The C-terminal domain of a Streptomyces protein of the microcin J25-processing McjB type presents a site of mixed chemistry. Helices rich in basic residues lie beside strands and a loop bearing many nonpolar groups, and a 65-residue helical minibinder must fit both kinds of surface at once.

Target sequence: MTQMIFHPAPARLRHRAPASIAIYVALAVRLLPARFRTRVRMRLATSTRRLPAAAPDRVRHLYEAVIACQPTWWRGQIDCKERSLATVLATALTGRRCHLVMGARTLPASYHAWVVTTDGTHIGAEEGGGQDHPWTPVYISP

Starting binder sequence: QNFDLNEETKTPEQLVELVLRVAKVLGASDELSEAAAFLFDAFIDGTKDDFYEAFRDFKKEVKAQ

Predicted complex (target, then binder):
Amino acid sequence: MTQMIFHPAPARLRHRAPASIAIYVALAVRLLPARFRTRVRMRLATSTRRLPAAAPDRVRHLYEAVIACQPTWWRGQIDCKERSLATVLATALTGRRCHLVMGARTLPASYHAWVVTTDGTHIGAEEGGGQDHPWTPVYISP
Amino acid sequence: QNFDLNEETKTPEQLVELVLRVAKVLGASDELSEAAAFLFDAFIDGTKDDFYEAFRDFKKEVKAQ
């Protein structure tokens, strides 16, 4: 159990606009009927596949910007599905790609979403106790 | 390979174990991986009808491999 949330540093100004835009897109997807949400998330993530790979530091900074810029009017935190999709889309708005990951584990049965860089750096997999009880990827976007 | 594809008797732990075992044995084609992600999403956030639809689609993908 090491969901280490560092004290938030201010999001870098150049990352705030793509993070904010991406968050609103991810929240719009959440408003779809449940049977379409995952399909649309996958389609959006796949649409970025032709962009050059993002360096891990860029993806990490955009992930942090997504957390920092989530709307205050939203009830509670955005969940991992919105956060992961927003990170993929924010990275794409800077002209680079990373990959949406969905995974599962047992004991207890649960599901998580995060991102991975093309070179294999996972960002957000530590959430939900993933450092101590790792998630097994089931889906990774192209 | 024979998998227990009866959706009506699955506990949450049995469902996750089934999906992970299928992926290990059959490999993770794009179609199978997508069907598994739909199944988990429907199980966690969907209605009962969403779950049965997703499970039916997952069974179809398992049998297509």

Every structure and binding outcome here is a computational prediction, not a measurement. Each trial alters the parent sequence, meaning the best binder so far, and is judged against it.

## Trial 1: Position 40

Phe40, in the binder's second helix, rests against target Ala104 and Val138. Carrying Phe40 to Val, the binder is essentially unchanged in predicted binding, so the parent sequence stands. Valine keeps target Ala104 and trades Val138 for Tyr111, suggesting that the ring is dispensable.

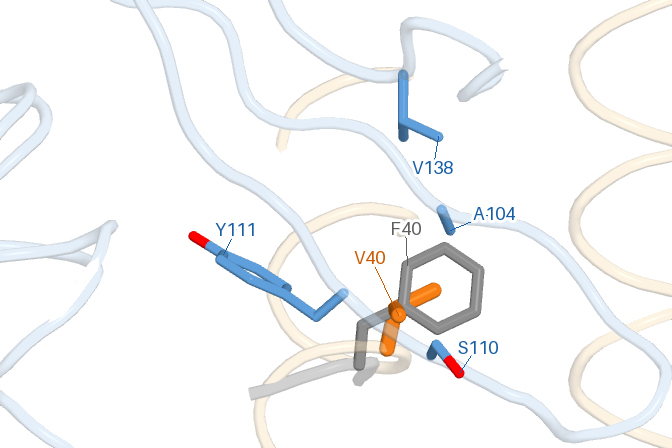
Phe40 to Val, with the old side chain gray, the new one orange, and target Ala104, Tyr111 and Val138 blue. Each close-up shows one of several predicted models, with close polar atoms joined by dashes; only those that persist from model to model count as bonds in the text.

## Trial 2: Position 13

Glu13, in the first helix, hydrogen bonds to the backbone of target Ala109. Computed binding for Glu13 to Thr is about the same, and glutamate stays. Threonine touches target Thr106 instead, so the hydrogen bond seems replaceable.

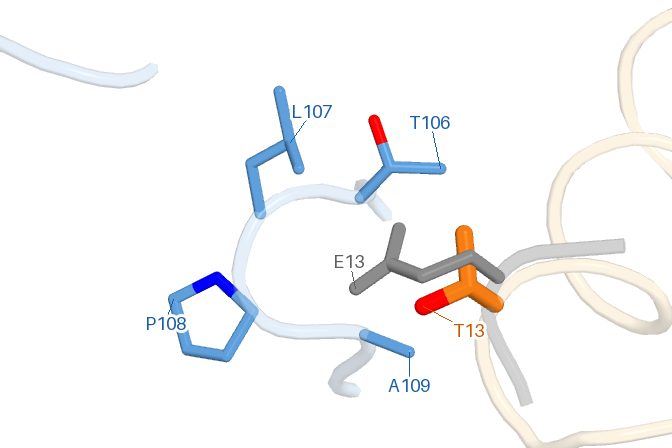
Glu13 to Thr, beside target Thr106 through Ala109.

## Trial 3: Position 47

Thr47 lies in a binder loop, without lasting target contact. Thr47 to Ser appears inconsequential for predicted binding and is not kept. Serine likewise stays clear of the target.

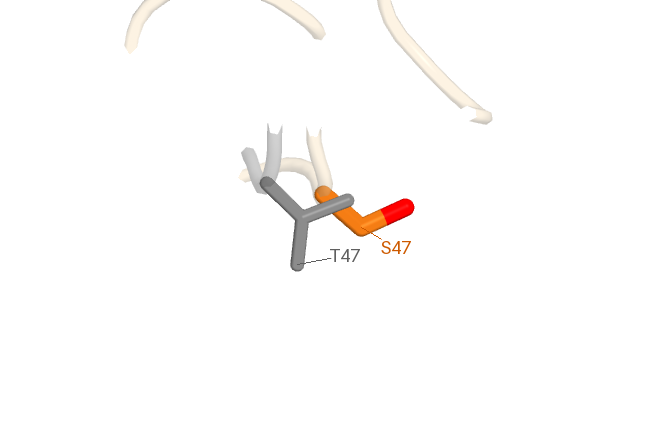
Thr47 to Ser, with no target residue near enough to draw.

## Trial 4: Position 23

Ala23, in the first helix, has no consistent target partner. Carrying Ala23 to Leu, the binder is greatly improved in predicted binding and becomes the parent sequence. Leucine reaches target Val138, probably burying nonpolar surface that a methyl group leaves exposed.

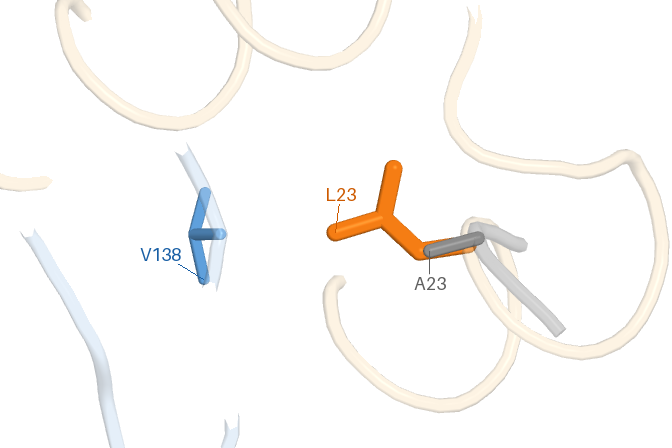
Ala23 to Leu, beside target Val138.

## Trial 5: Position 23

The binder's Leu23 now lies against target Val138. Computed binding for Leu23 to Val is far weaker, so leucine stays. Valine loses this contact, and others shift along the first helix. Like alanine, it seems too short to span the gap.

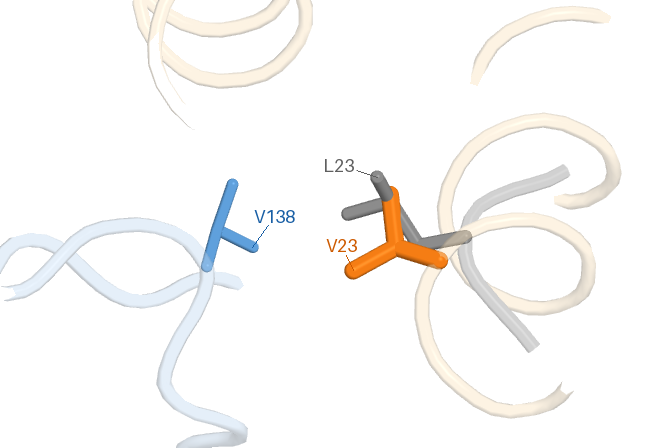
Leu23 to Val, beside target Val138.

## Trial 6: Positions 37 and 45

Ala37, in the second helix, hydrogen bonds through its backbone to target Tyr111, while the binder's loop residue Asp45 pairs with target Lys81. Together, Ala37 to Tyr and Asp45 to Met appear severely detrimental to predicted binding, and both are dropped. The binder can no longer be placed reliably. Crowding by tyrosine or loss of the salt bridge could be responsible, but the trial cannot separate them.

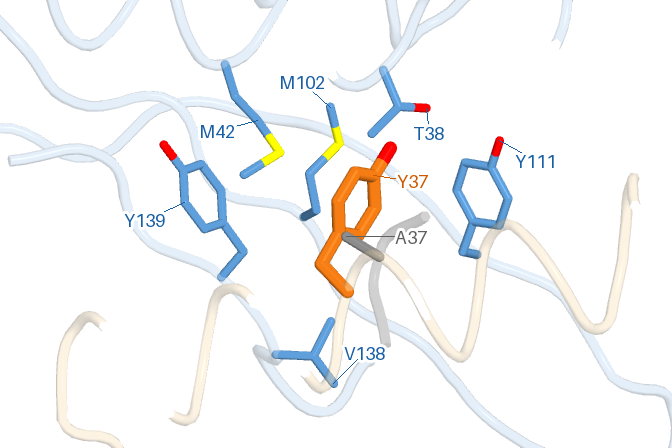
Ala37 to Tyr, among target Met42, Met102, Tyr111 and Tyr139.

## Trial 7: Positions 30 and 40

In the second helix, Asp30 has no regular partner, and Phe40 touches target Ala104, Tyr111 and Val138. Carrying Asp30 to Gln and Phe40 to Val, the binder is improved in predicted binding, and both changes enter the parent sequence. Gln30 meets target Pro142, Val40 retains only target Tyr111, and binder Phe38 gains target Met42. Valine alone is neutral in trial 1, which hints at a role for glutamine, but the parent sequence differs and credit remains uncertain.

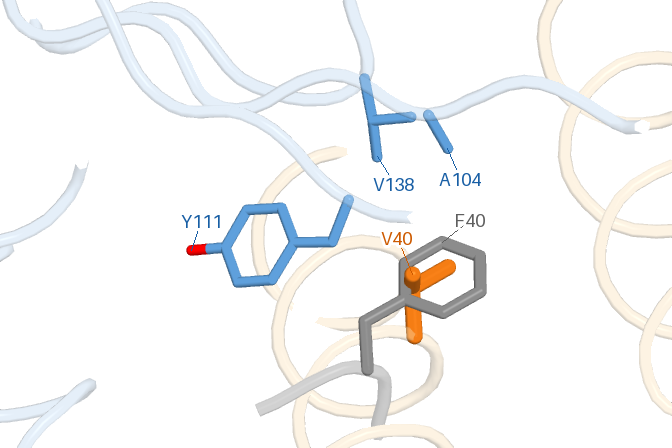
Phe40 to Val, beside target Ala104, Tyr111 and Val138.

## Trial 8: Position 33

Ser33, in the second helix, hydrogen bonds to the backbone of target Val138 and touches neighboring Tyr139. Computed binding for Ser33 to Leu is much weaker, and serine stays. Leucine still touches the tyrosine but has no hydroxyl to bond to the strand, the likely cause of the loss.

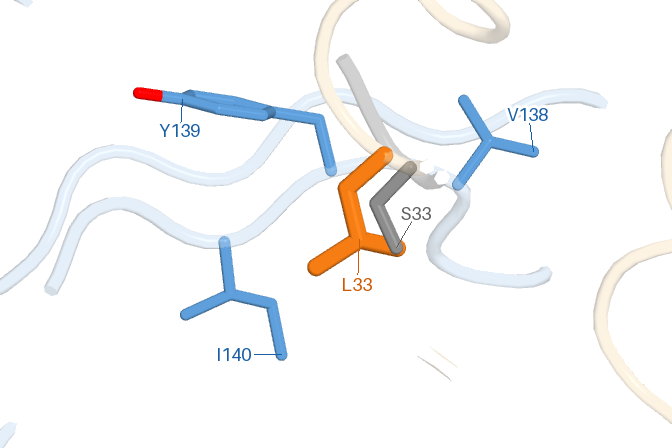
Ser33 to Leu, beside target Val138, Tyr139 and Ile140.

## Trial 9: Position 44

Ile44, at the end of the second helix, only grazes target Ala109, Ser110 and Tyr111. Ile44 to Asp appears beneficial to predicted binding and joins the parent sequence. Aspartate contacts target Tyr111 and forms a salt bridge with target Lys81. Complementary charge probably serves better here than a loosely placed hydrocarbon.

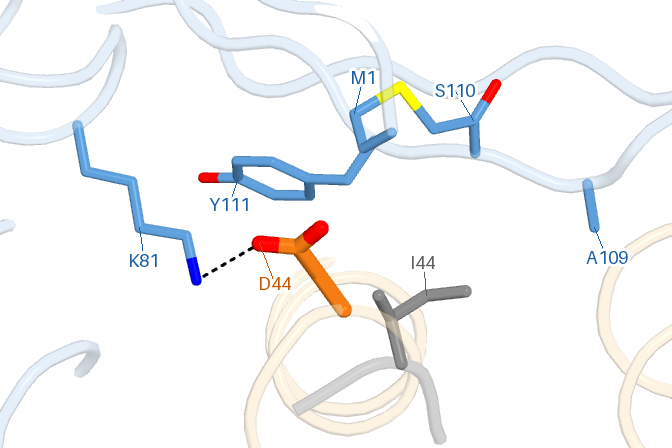
Ile44 to Asp, near target Lys81, Ala109, Ser110 and Tyr111.

## Trial 10: Position 41

Asp41, in the second helix, engages three target residues: Thr38 by a hydrogen bond, Lys81 by a salt bridge and Tyr111 by packing. Carrying Asp41 to Glu, the binder is about unchanged in modelled binding, so aspartate stays. Glutamate keeps the hydrogen bond and moves the salt bridge to target Arg41, apparently an even exchange.

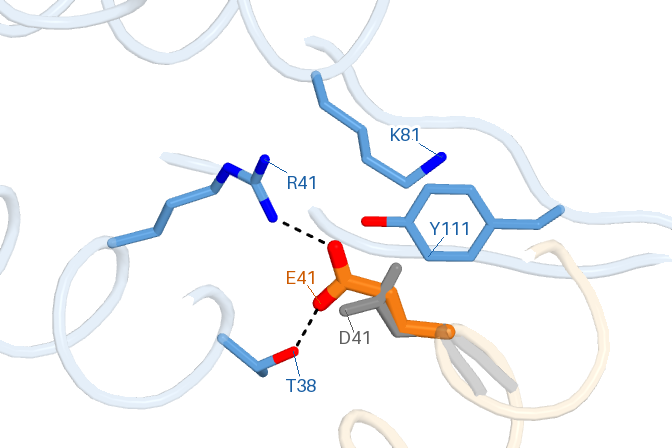
Asp41 to Glu, among target Thr38, Arg41, Lys81 and Tyr111.

## Trial 11: Position 37

The binder's Ala37 nestles against target Met102 and Tyr139. Computed binding for Ala37 to Ile is far weaker, and alanine stays. Isoleucine touches target Met102, Gly103, Tyr111 and Val138, but binder Leu20 and Phe38 lose contacts. Its bulk may wedge the surfaces apart, which would also fit the tyrosine variant in trial 6.

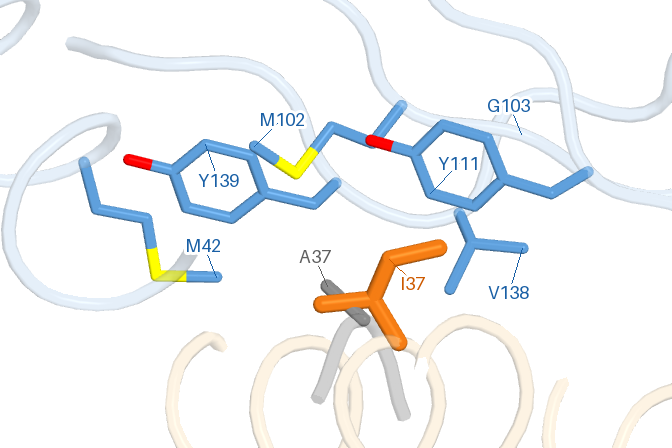
Ala37 to Ile, among target Met102, Gly103, Tyr111, Val138 and Tyr139.

## Trial 12: Position 41

The binder's Asp41 makes polar bonds to target Thr38 and Lys81. Asp41 to Phe appears detrimental to predicted binding and is dropped. The ring lies against target Lys81, Met102 and Tyr111, but this packing presumably cannot repay the lost hydrogen bond and salt bridge.

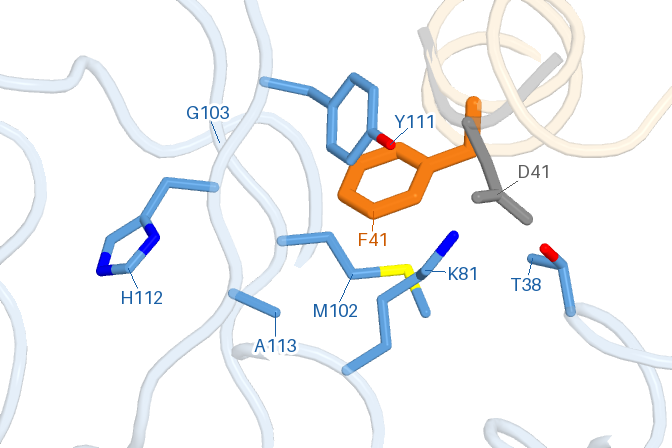
Asp41 to Phe, among target Thr38, Lys81, Met102 and Tyr111.

## Trial 13: Position 23

The binder's Leu23 covers target Val138. Carrying Leu23 to Phe, the binder is impaired in predicted binding, so leucine stays. Phenylalanine reaches the same valine, suggesting that shape matters as well as length: a rigid ring may fit less comfortably.

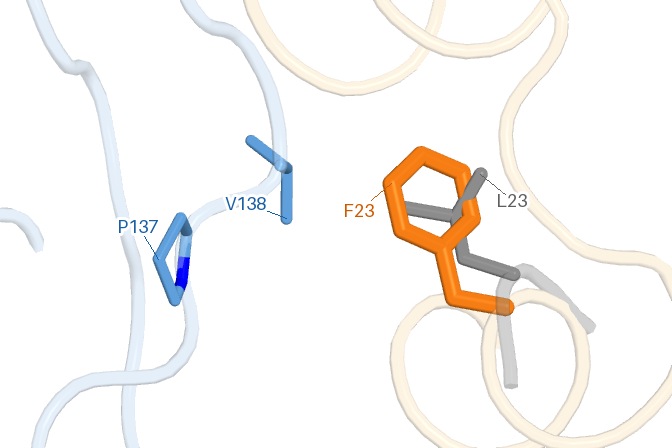
Leu23 to Phe, beside target Pro137 and Val138.

## Trial 14: Positions 17 and 41

Glu17, in the first helix, touches target Thr106, while binder Asp41 bonds to target Thr38 and Lys81. Computed binding for Glu17 to Asp with Asp41 to Met is weaker, and neither is kept. Asp17 retains its partner, whereas Met41 offers only packing, and binder Asp45 also loses its salt bridge to target Lys81. Lost polar bonding is a plausible cause, although neither change is isolated.

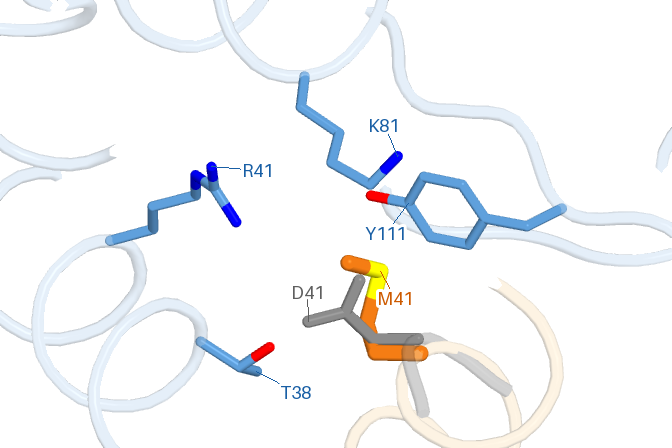
Asp41 to Met, among target Thr38, Arg41, Lys81 and Tyr111.

## Trial 15: Position 40

The binder's Val40 contacts target Ala104 and Tyr111. Val40 to Ile appears inconsequential for modelled binding, and valine stays. Isoleucine adds target Met102, Gly103 and Val138, so wider contact need not mean a better prediction.

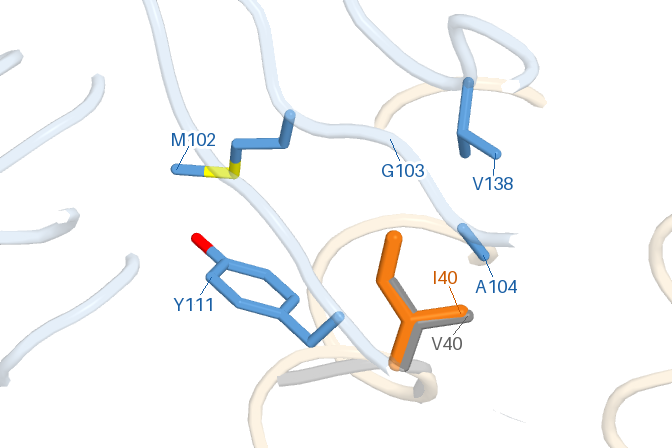
Val40 to Ile, among target Met102, Gly103, Ala104, Tyr111 and Val138.

## Trial 16: Position 38

Phe38, in the second helix, lies across Thr38, Arg39 and Met42 of a target helix. Carrying Phe38 to Ile, the binder is effectively unchanged in predicted binding, and the parent sequence stands. Isoleucine meets the same residues, so aromatic character seems unnecessary.

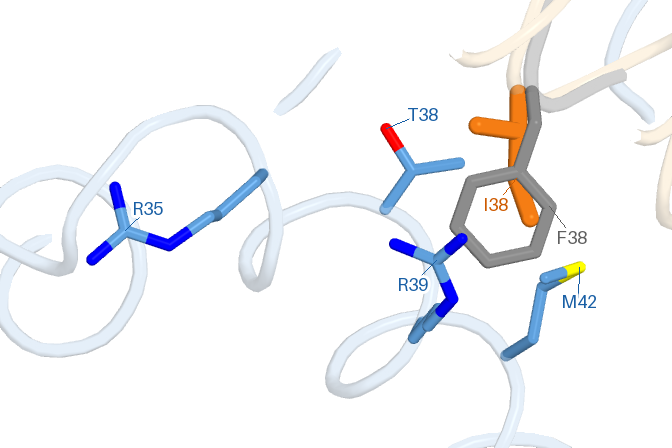
Phe38 to Ile, beside target Arg35, Thr38, Arg39 and Met42.

## Trial 17: Position 44

The binder's Asp44 pairs with target Lys81 and touches target Tyr111. Computed binding for Asp44 to Val is weaker, so aspartate stays. Valine merely brushes the tyrosine and, like the original isoleucine, forms no salt bridge, supporting a role for charge.

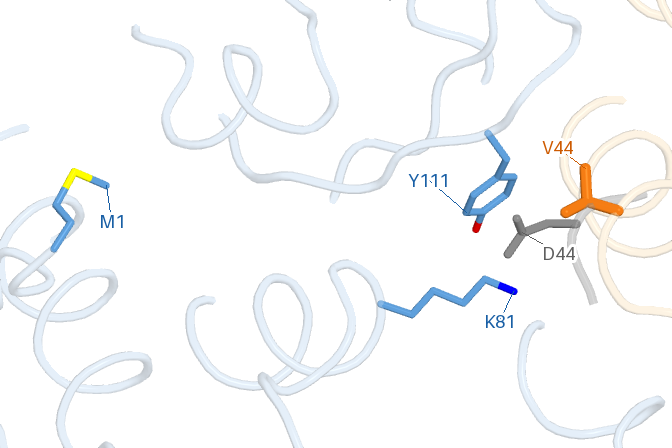
Asp44 to Val, near target Met1, Lys81 and Tyr111.

## Trial 18: Positions 38 and 43

In the second helix, Phe38 contacts target Thr38, Arg39 and Met42, and Phe43 contacts target Ala109. Together, Phe38 to Asn and Phe43 to Leu appear inconsequential for predicted binding and are not kept. Leu43 preserves its contact, while Asn38 only skims the target helix, suggesting that packing there contributes little.

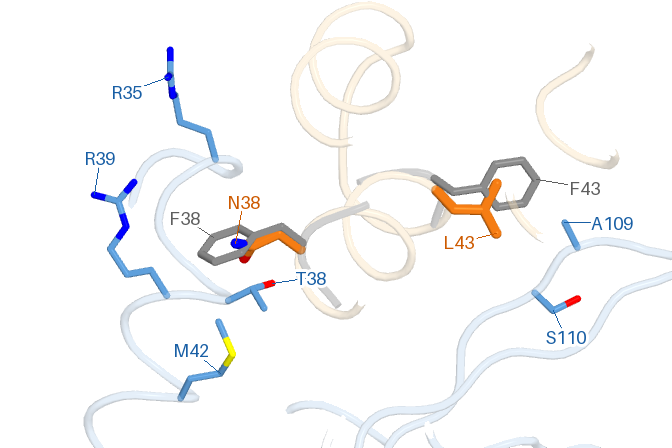
Phe38 to Asn and Phe43 to Leu, near target Thr38, Arg39, Met42 and Ala109.

## Trial 19: Position 43

The binder's Phe43 leans on Ala109 in the target loop. Carrying Phe43 to Tyr, the binder is much the same in predicted binding, and phenylalanine stays. Tyrosine keeps that contact, and its hydroxyl finds no evident target partner.

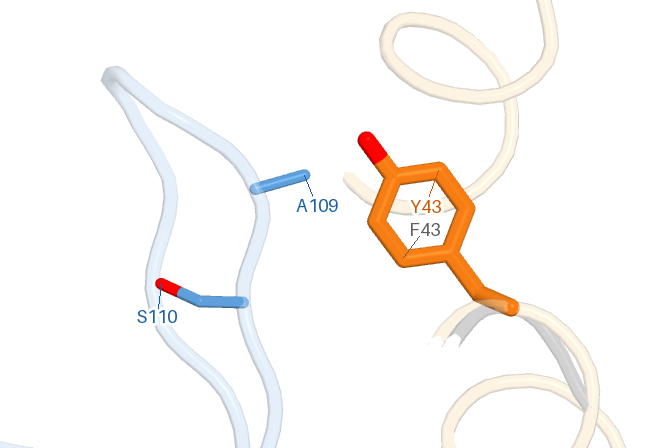
Phe43 to Tyr, beside target Ala109 and Ser110.

## What the predictions favor

The best design is that of trial 9, combining Ala23 to Leu, Asp30 to Gln, Phe40 to Val and Ile44 to Asp. Its interface is modelled with confidence, and its predicted binding is far better than that of the start.

Final binder sequence: QNFDLNEETKTPEQLVELVLRVLKVLGASQELSEAAAFLVDAFDDGTKDDFYEAFRDFKKEVKAQ

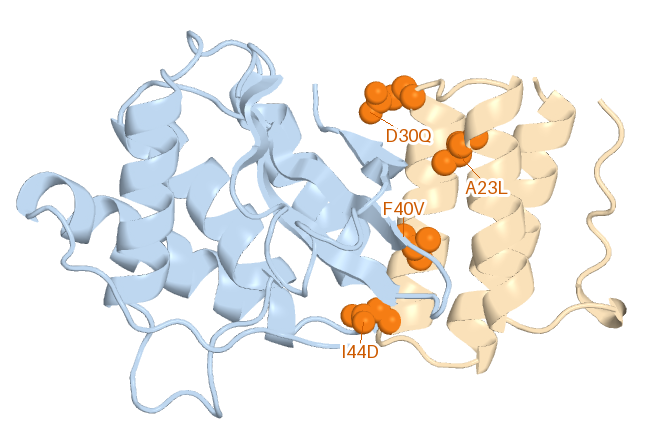
The final complex, with the target pale blue, the binder pale orange and side chains that differ from the start as orange spheres.

Against the target's strands, the predictions favor a close fit: leucine at binder position 23 to reach target Val138, serine at 33 to hydrogen bond to that residue's backbone, and a small alanine at 37 beside target Met102 and Tyr139. Around target Lys81 they favor negative charge, with aspartate or glutamate at binder position 41 and aspartate at 44. Binder Asp45 forms salt bridges with target Arg37 and Lys81, although its position, like position 30, is never varied alone.

Binder positions 13, 38, 40, 43 and 47 tolerate the replacements tried, those at 40 and 43 all being largely hydrophobic. The changes to avoid, by these predictions, are a shorter or aromatic residue at 23, a nonpolar replacement for Ser33, added bulk at 37, and hydrophobic side chains in place of the acids at 41 and 44.